The binder, an antibody Fv, covered a patch on the KfrA N-terminal DNA-binding domain-containing protein from Ferrimonas, where two short helices and their connecting loop presented prolines and aliphatic side chains bordered by charges. All structures and effects on binding were computed, and none was tested at the bench.

Target, possibly one domain of the protein: MDATILAALQQLSAIGKQPTVALLKSKVGRGFPLPVLIDAIKQYKTNPDAITVTTTQAANHDVSLADLQRQMKQMQQQIDQLTATVAKLTQSQ

Starting design: VH: EVQLVESGGGLVQPGGSLRLSCAASGFTSGIKLFHWVRQAPGKGLEWVASILLDEMDTSYADSVKGRFTISADTSKNTAYLQMNSLRAEDTAVYYCARYTYGYDSSSGRLVESTYWGQGTLVTVSS VL: DIQMTQSPSSLSASVGDRVTITCRASQSYYDYVAWYQQKPGKAPKLLIYSTTSLQSGVPSRFSGSRSGTDFTLTISSLQPEDFATYYCQQWDEAYGLTFGQGTKVEIK

Computed backbone of the complex, before any changes:
């Protein structure tokens, strides 16, 4: 999830507002396609603590090896969290 | 069954005005974004304007800003395109399209879909 | 603004051929490309959404893929009903759309 979008979602949550597409768009600007905004809202409502921050500019410019390694570690942590969640769901009998 | 029906096309002189309508039926809950997309004879698809229903938030292509106004009536599930100061280059088939992003009961997942009407012809000619 | 450069602009193919159509995005980070089929006098029909997802009711011979900024529609075995014009579509800003210029697939 883009850091700008995540920050806006956290700000809305902090003031007790439910995120809508138009409200989120008003906070982050018009540079994000609608499917991105919808998916971000859904991800945040489902599991806000599992969100991995990405930097769109880094993906488009000079991505260093250290940046890639950091992103891979974050992705691995997200995979580990999802795996643990699935394990808990499959233990329910 | 999902249906989109456009109406209001016709022949108009340059500088004239037309209002297009797009009536939607058979849609369930979810994101309600309407697009107007036009296609000049023998040419490709060109986005014109969009409105996010319920919030009434709009966007316009640069080529139509200040001349065209998109609007909607939520109670009728209908989108409109008011076209003013029409020019010969506005001649096209105008399609209404509706983007949805919602729950698909058959797969149990959230999916995207875009539905199109059959289009209405606008001819701007002396 | 995002530009979609679609290639080829036209192609001739026989029934049974494998057909590949490519769209290159000038500045896309997002995996939300759609592919449409349009026959003369008809509205566009959605084939692929979210770059790789097959729309319900679309035959499995259609597939979408991505490599970097290159997005591809593949028809694995062309059928008589597949002769049409194909468009890719990307989002531009929140609600805006950008279409490729189209690829006409004709009978050889």
């Amino acid at each position: 999830m883009d850091a700008t979008i995540l920050a806006a979602l956290q700000q809305l949550s902090a003031i007790g507002k439910q995120p809508t597409v138009a409200l989120l768009k008003s906070k982050v600007g018009r540079g994000f396609p609608l499917p991105v905004l919808i998916d971000a809202i859904k991800q945040y409502k489902t599991n806000p603590d599992a969100i991995t921050v990405t930097t769109t500019q880094a993906a488009n410019h000079d991505v260093s090896l250290a940046d890639l390694q950091r992103q891979m570690k974050q992705m691995q942590q997200q995979i580990d969290q999802l795996t643990a969640t699935v394990a808990k769901l499959t233990q329910s009998q | 069954e999902v249906q989109l029906v456009e109406s209001g096309g016709g022949l108009v002189q340059p500088g004239g005005s037309l209002r297009l309508s797009c009536a939607a039926s058979g849609f369930t809950s979810g994101i309600k974004l309407f697009h107007w997309v036009r296609q000049a004879p023998g040419k490709g698809l060109e986005w014109v304007a969009s409105i996010l229903l319920d919030e009434m938030d709009t966007s316009y292509a640069d080529s139509v800003k200040g001349r065209f106004t998109i609007s909607a009536d939520t109670s009728k599930n209908t989108a409109y395109l008011q076209m003013n100061s029409l020019r010969a280059e506005d001649t096209a088939v105008y399609y209404c399209a509706r983007y949805t992003y919602g729950y698909d009961s058959s797969s149990g997942r959230l999916v995207e879909s875009t539905y199109w009407g059959q289009g209405t012809l606008v001819t701007v000619s002396s | 603004d995002i530009q979609m450069t679609q290639s080829p602009s036209s192609l001739s193919a026989s029934v049974g051929d494998r057909v590949t159509i490519t769209c290159r995005a000038s500045q896309s980070y997002y995996d939300y490309v759609a592919w449409y089929q349009q026959k003369p006098g008809k509205a566009p029909k959605l084939l692929i959404y979210s770059t790789t997802s097959l729309q319900s009711g679309v035959p499995s011979r259609f597939s979408g893929s991505r490599s970097g900024t290159d997005f591809t529609l593949t028809i694995s075995s062309l059928q008589p009903e597949d002769f049409a014009t194909y468009y890719c579509q990307q989002w531009d800003e929140a609600y805006g759309l950008t279409f490729g210029q189209g690829t006409k697939v004709e009978i050889k």

Numbering ran sequentially along each chain. Binder residues are marked VH or VL, and unmarked residues belong to the target. Each mutant was built on the best design so far and compared with it, and only improvements were carried forward.

The first mutant changed VL W to F at position 91 and A to Q at position 94. VL W91 had covered P33, L34 and P35, while VL A94 lay against K25 and made backbone hydrogen bonds with R30 and L34. Binding was predicted to diminish sharply. No reliable pose emerged; a smaller ring may have covered too little, or glutamine may have crowded the paired backbones.

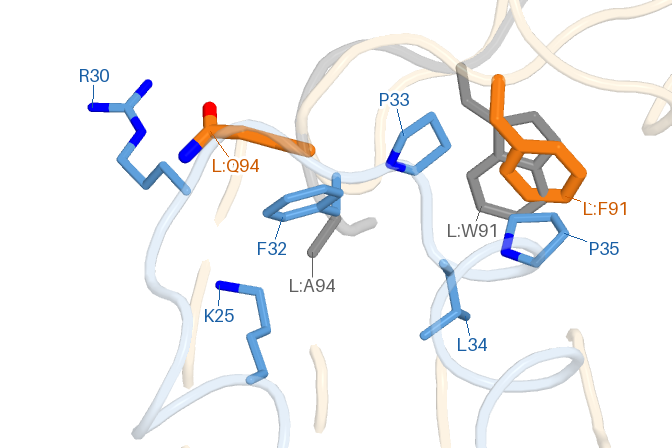
VL W91F and A94Q near K25, R30 and P33 to P35, with old side chains gray, new ones orange and target residues blue. Each close-up shows one of several predicted models, with close polar atoms joined by dashes; some don't hold up in repeat predictions, and the text doesn't count them.

Next came VL Y to F at position 30, which had rested on P33 and V36, and VL E to F at position 93, which had leaned on R30. The pair was predicted to destabilize the complex. Its placement was uncertain, leaving it unclear whether the lost hydroxyl or the lost acid mattered.

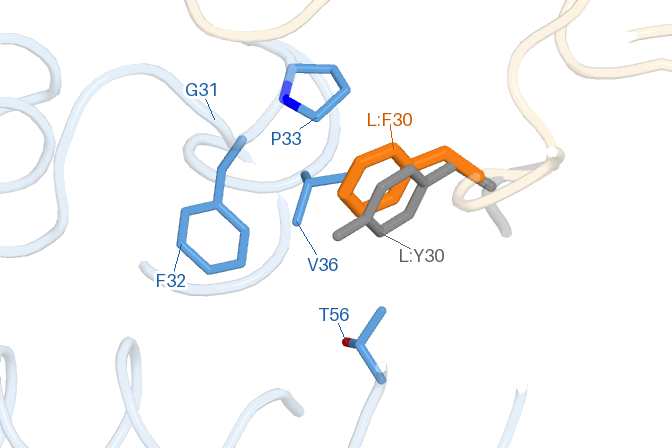
VL Y30F beside F32, P33 and V36.

In VH, I to M at position 31 and E to W at position 55 replaced residues that had touched I38 and A22, respectively. The model predicted diminished binding. It offered no dependable geometry, though tryptophan may have been too bulky for the helix end at A22.

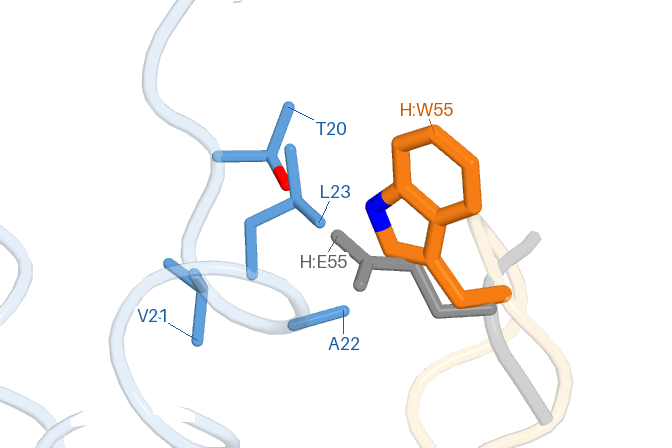
VH E55W near T20, V21 and A22.

VH I to T at position 31 was then paired with VL Y to V at position 29. The isoleucine had packed against I38; the tyrosine had no lasting contact. This mutant was predicted to boost binding and became the best design so far. VH T31 only grazed L34 and I38, and VH E112 now met P35, which did little to explain the gain.

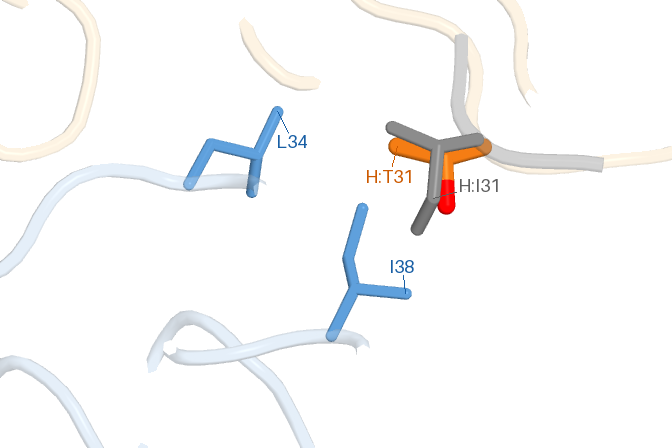
VH I31T beside L34 and I38.

The following mutant carried VH E to I at position 112, which had touched P35, and VL Y to V at position 30, which had spanned F32, P33 and V36. Strong destabilization of the complex was predicted. No pose could be trusted, but valine plausibly lacked the reach of the ring.

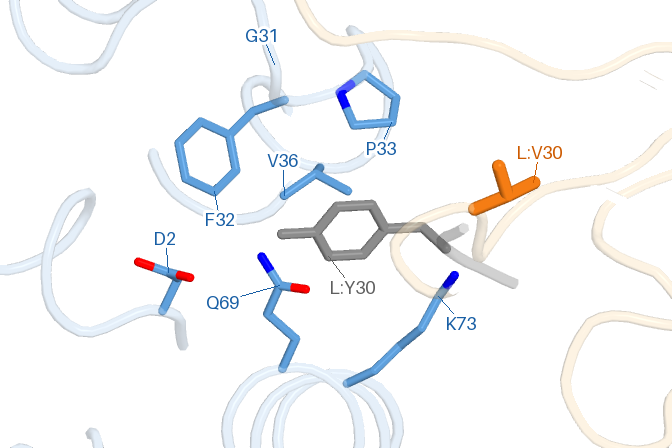
VL Y30V near F32, P33 and V36.

VH Y to F at position 101, whose ring had lain on I38, came with VL G to E at position 96, which had no regular partner. Predicted binding was essentially unchanged, so neither was kept. VH F101 still covered I38, suggesting the hydroxyl was dispensable here, and VL E96 brushed R30. In a shifted pose, VH E55 hydrogen-bonded to the V21 and A22 backbone and VL D1 formed a salt bridge with R30, perhaps offsetting the lost backbone bond from VL A94 to R30.

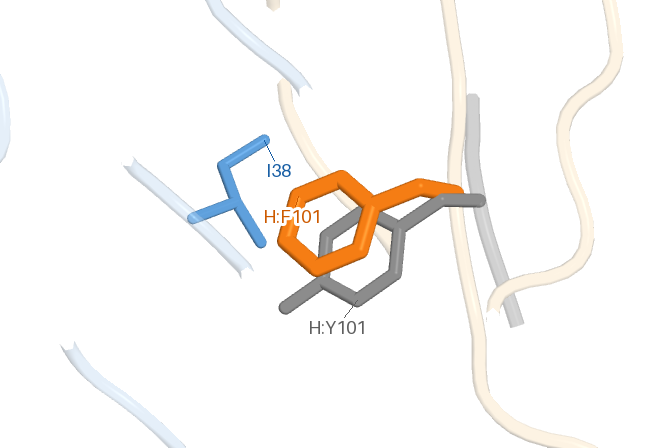
VH Y101F beside I38.

Another mutant changed VH E to H at position 55 and S to Y at position 107. The glutamate had hydrogen-bonded to T20 and touched A22; the serine had no steady contact. These changes were predicted to diminish binding greatly. The binder was not placed convincingly, possibly because histidine could not stand in for the carboxylate.

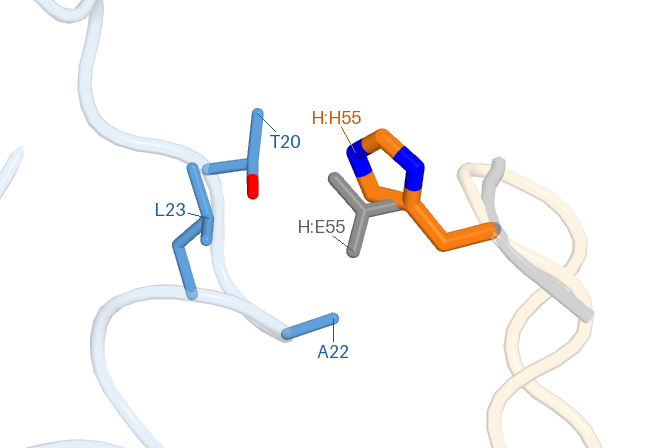
VH E55H near T20 and A22.

VH L to W at position 110 was combined with VL E to Q at position 93. The leucine had skimmed P35, and the glutamate had formed a salt bridge with R30. The complex was predicted to be stabilized, making this the best design so far. VH W110 lay against K42 and K45, where a broad ring could cover the lysines' hydrocarbon stems, while VL Q93 lightly touched R30 through P33. The pose shifted, and new salt bridges from VH D57 to R30 and VH E55 to K25 may have compensated for the removed acid.

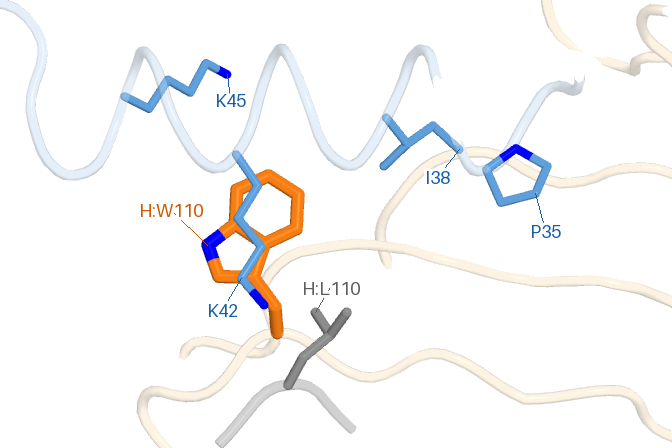
VH L110W with P35, I38, K42 and K45.

Two tyrosines were then replaced: VH Y to I at position 101 and VL Y to I at position 30. The former had packed on I38 and D39, hydrogen-bonding to D39, and the latter had covered F32, P33 and V36. A steep drop in binding was predicted. With no credible pose, one could only infer that branched side chains substituted poorly for one or both rings.

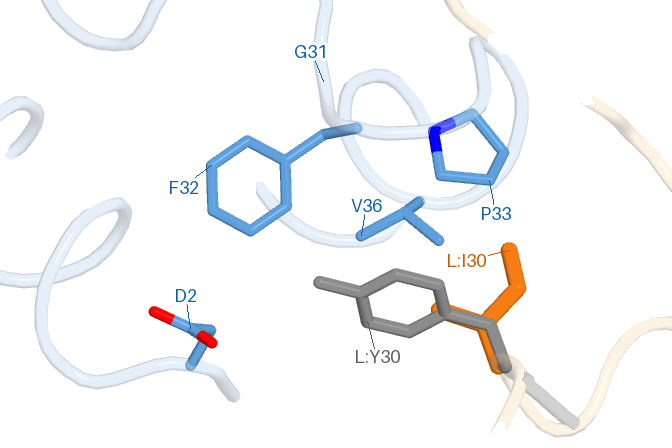
VL Y30I near F32, P33 and V36.

VH W to L at position 110, which had contacted K42 and K45, was tried with VL V to K at position 29, which had no persistent contact. The mutant was predicted to destabilize the complex severely. VH L110 merely grazed D39, and VL K29 grazed D2. The binder shifted, losing its salt bridges from VH E55 and VH D57 and bringing VH K65 near the like-charged R30. This fitted a useful role for tryptophan, without isolating it.

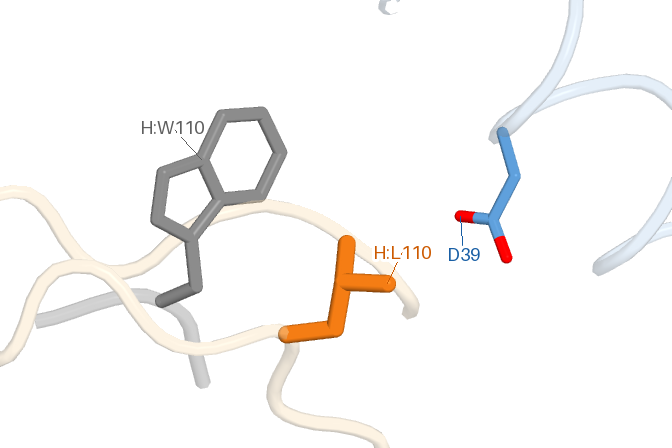
VH W110L near D39.

In VL, Q to D at position 93 and G to E at position 96 followed. The glutamine had brushed R30 through P33, and the glycine had no steady partner. The model predicted a boost in binding, and this became the best design so far. Both acids formed salt bridges with R30. As the pose shifted, VH L52 met V21, and VH E55 hydrogen-bonded to T20, although the salt bridges to K25 disappeared. Surrounding the arginine with negative charge probably helped, but VL E96 had brought no net gain in its earlier pairing.

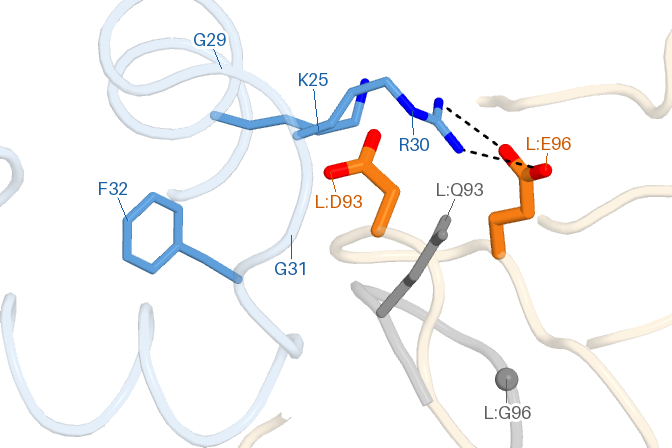
VL Q93D and G96E near K25, R30 and G31.

The next changes were VH Y to H at position 101 and VL Y to W at position 95. VH Y101 had packed on P35, I38 and D39, hydrogen-bonding to D39, while VL Y95 touched V21 and K25. Predicted binding diminished markedly. VH H101 retained the hydrogen bond, but VL W95 lost V21, and VH E55 lost its bonds to the V21 and A22 backbone. Loosening around that helix end may have been the cost.

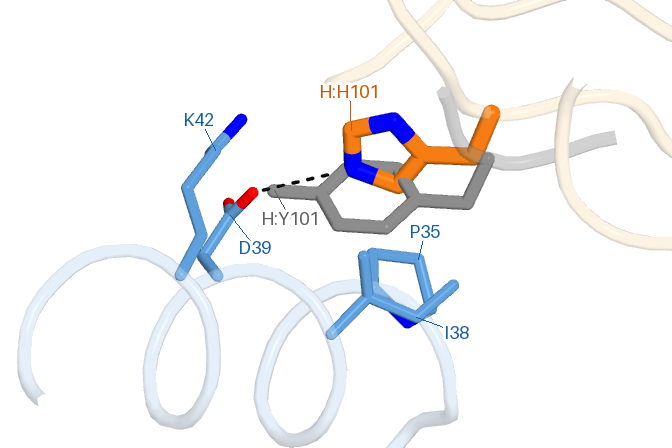
VH Y101H with P35, I38 and D39.

VH Y to F at position 101, with the same starting contacts, was also paired with VL D to N at position 92, whose backbone had bonded to that of G31. Together they were predicted to destabilize the complex greatly. No pose was well supported. Phenylalanine had been tolerated before the hydrogen bond to D39 appeared, so the hydroxyl may have become important, or the lost VL charge may have been responsible.

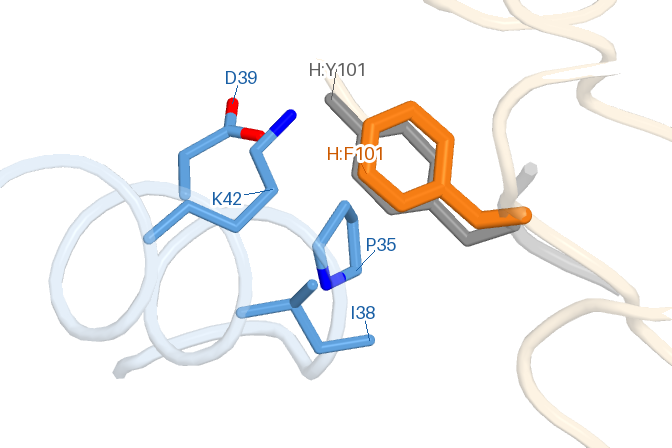
VH Y101F near P35, I38 and D39.

In VH, T to Q at position 31 and L to Y at position 52 altered residues resting on I38 and V21, respectively. Binding was predicted to be much diminished. The binder adopted a different pose, with VH Q31 out of steady contact and VH Y52 hydrogen-bonded to D39. The larger side chains perhaps did not fit the earlier arrangement.

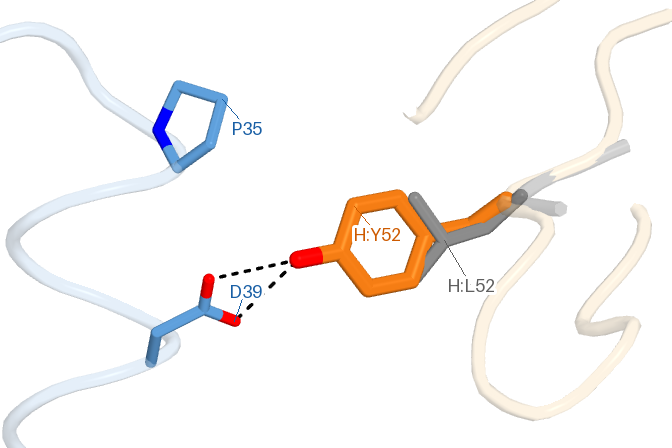
VH L52Y near P35 and D39.

VH L to S at position 33, which had packed against L34, accompanied VL D to G at position 92, the backbone partner of G31. The prediction was a heavily destabilized complex. VH S33 scarcely reached L34, VL G92 only skimmed P33, and the shifted binder lost contacts from VH T31 to I38 and VH E55 to V21. Reduced hydrophobic cover or a floppier loop could account for this.

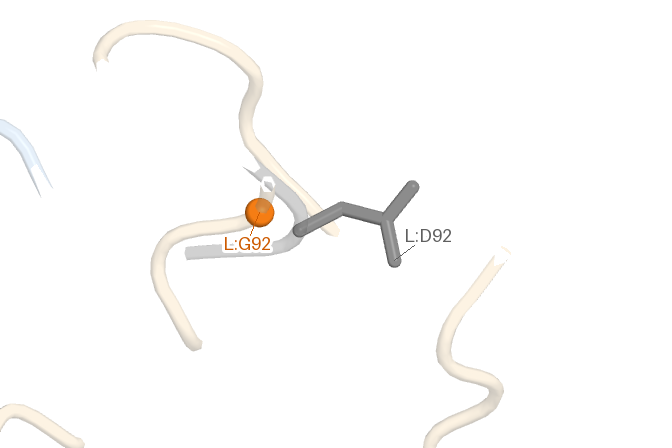
VH L33S and VL D92G were made together, and the VL change is shown with no target residue close enough to draw.

VH E to N at position 55 was made with VH D to H at position 57. The glutamate had hydrogen-bonded to T20 and the backbone of V21 and A22; the aspartate had touched A22. The changes were predicted to diminish binding drastically. The pose was unresolved, but a shorter, neutral amide would likely cap that helix end less well than glutamate.

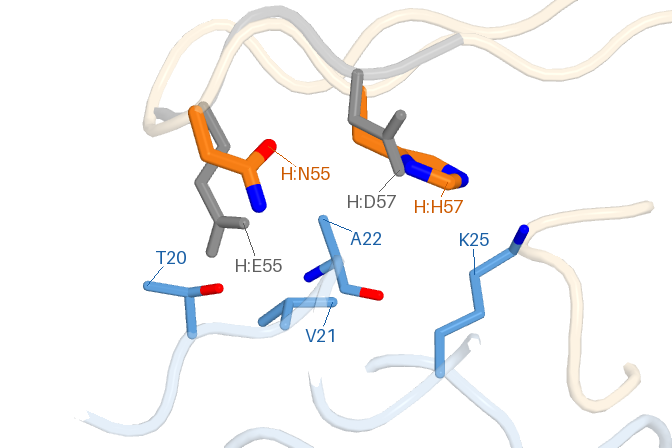
VH E55N and D57H near T20, V21, A22 and K25.

In VL, A to K at position 94 joined Y to F at position 95. The alanine had touched K25 and paired its backbone with F32 and L34, and the tyrosine had lain on V21 and K25. Major destabilization of the complex was predicted. No trustworthy pose resulted; lysine may have been crowded, or repelled by K25 and R30.

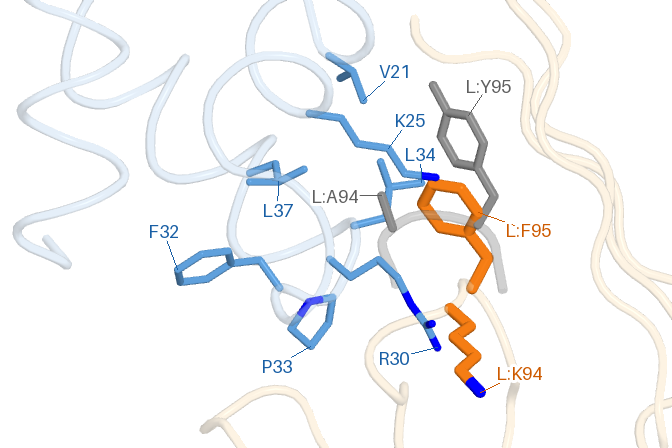
VL A94K and Y95F near V21, K25, R30 and L34.

The best design overall carried VH T31 and W110 with VL V29, D93 and E96. It was predicted to bind far better than the start, with moderate confidence in its interface.

Final design: VH: EVQLVESGGGLVQPGGSLRLSCAASGFTSGTKLFHWVRQAPGKGLEWVASILLDEMDTSYADSVKGRFTISADTSKNTAYLQMNSLRAEDTAVYYCARYTYGYDSSSGRWVESTYWGQGTLVTVSS VL: DIQMTQSPSSLSASVGDRVTITCRASQSVYDYVAWYQQKPGKAPKLLIYSTTSLQSGVPSRFSGSRSGTDFTLTISSLQPEDFATYYCQQWDDAYELTFGQGTKVEIK

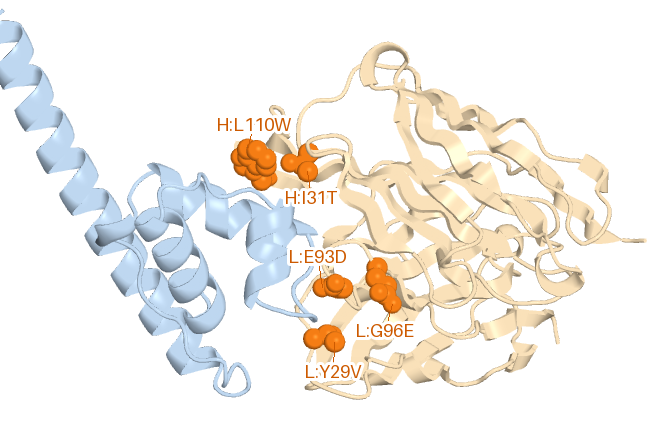
The final complex, with the target pale blue, the binder pale orange and side chains differing from the start as orange spheres.

Since changes always came in pairs, preferences at single positions remained inferences. The predictions favored aromatic cover over F32 to V36 from VL Y30, Y32 and W91, with VH L33 and Y99 against L34. Along the same helix, they favored compact VH T31 at I38, VH Y101 bonding to D39, and a broad VH W110 against K42. R30 was best met by acids, at VL 93 and 96 alongside VL D1, while VL D92 and a small VL A94 paired backbones with the target loop. At the other helix, the predictions favored VH E55 accepting hydrogen bonds from T20 to A22, with VH L52 and VL Y95 on V21. They argued against aliphatic replacements for the contacting rings, long side chains at VL 94, extra bulk at VH 52, a small polar residue at VH 33, and loss of the acid at VH 55 or VL 92.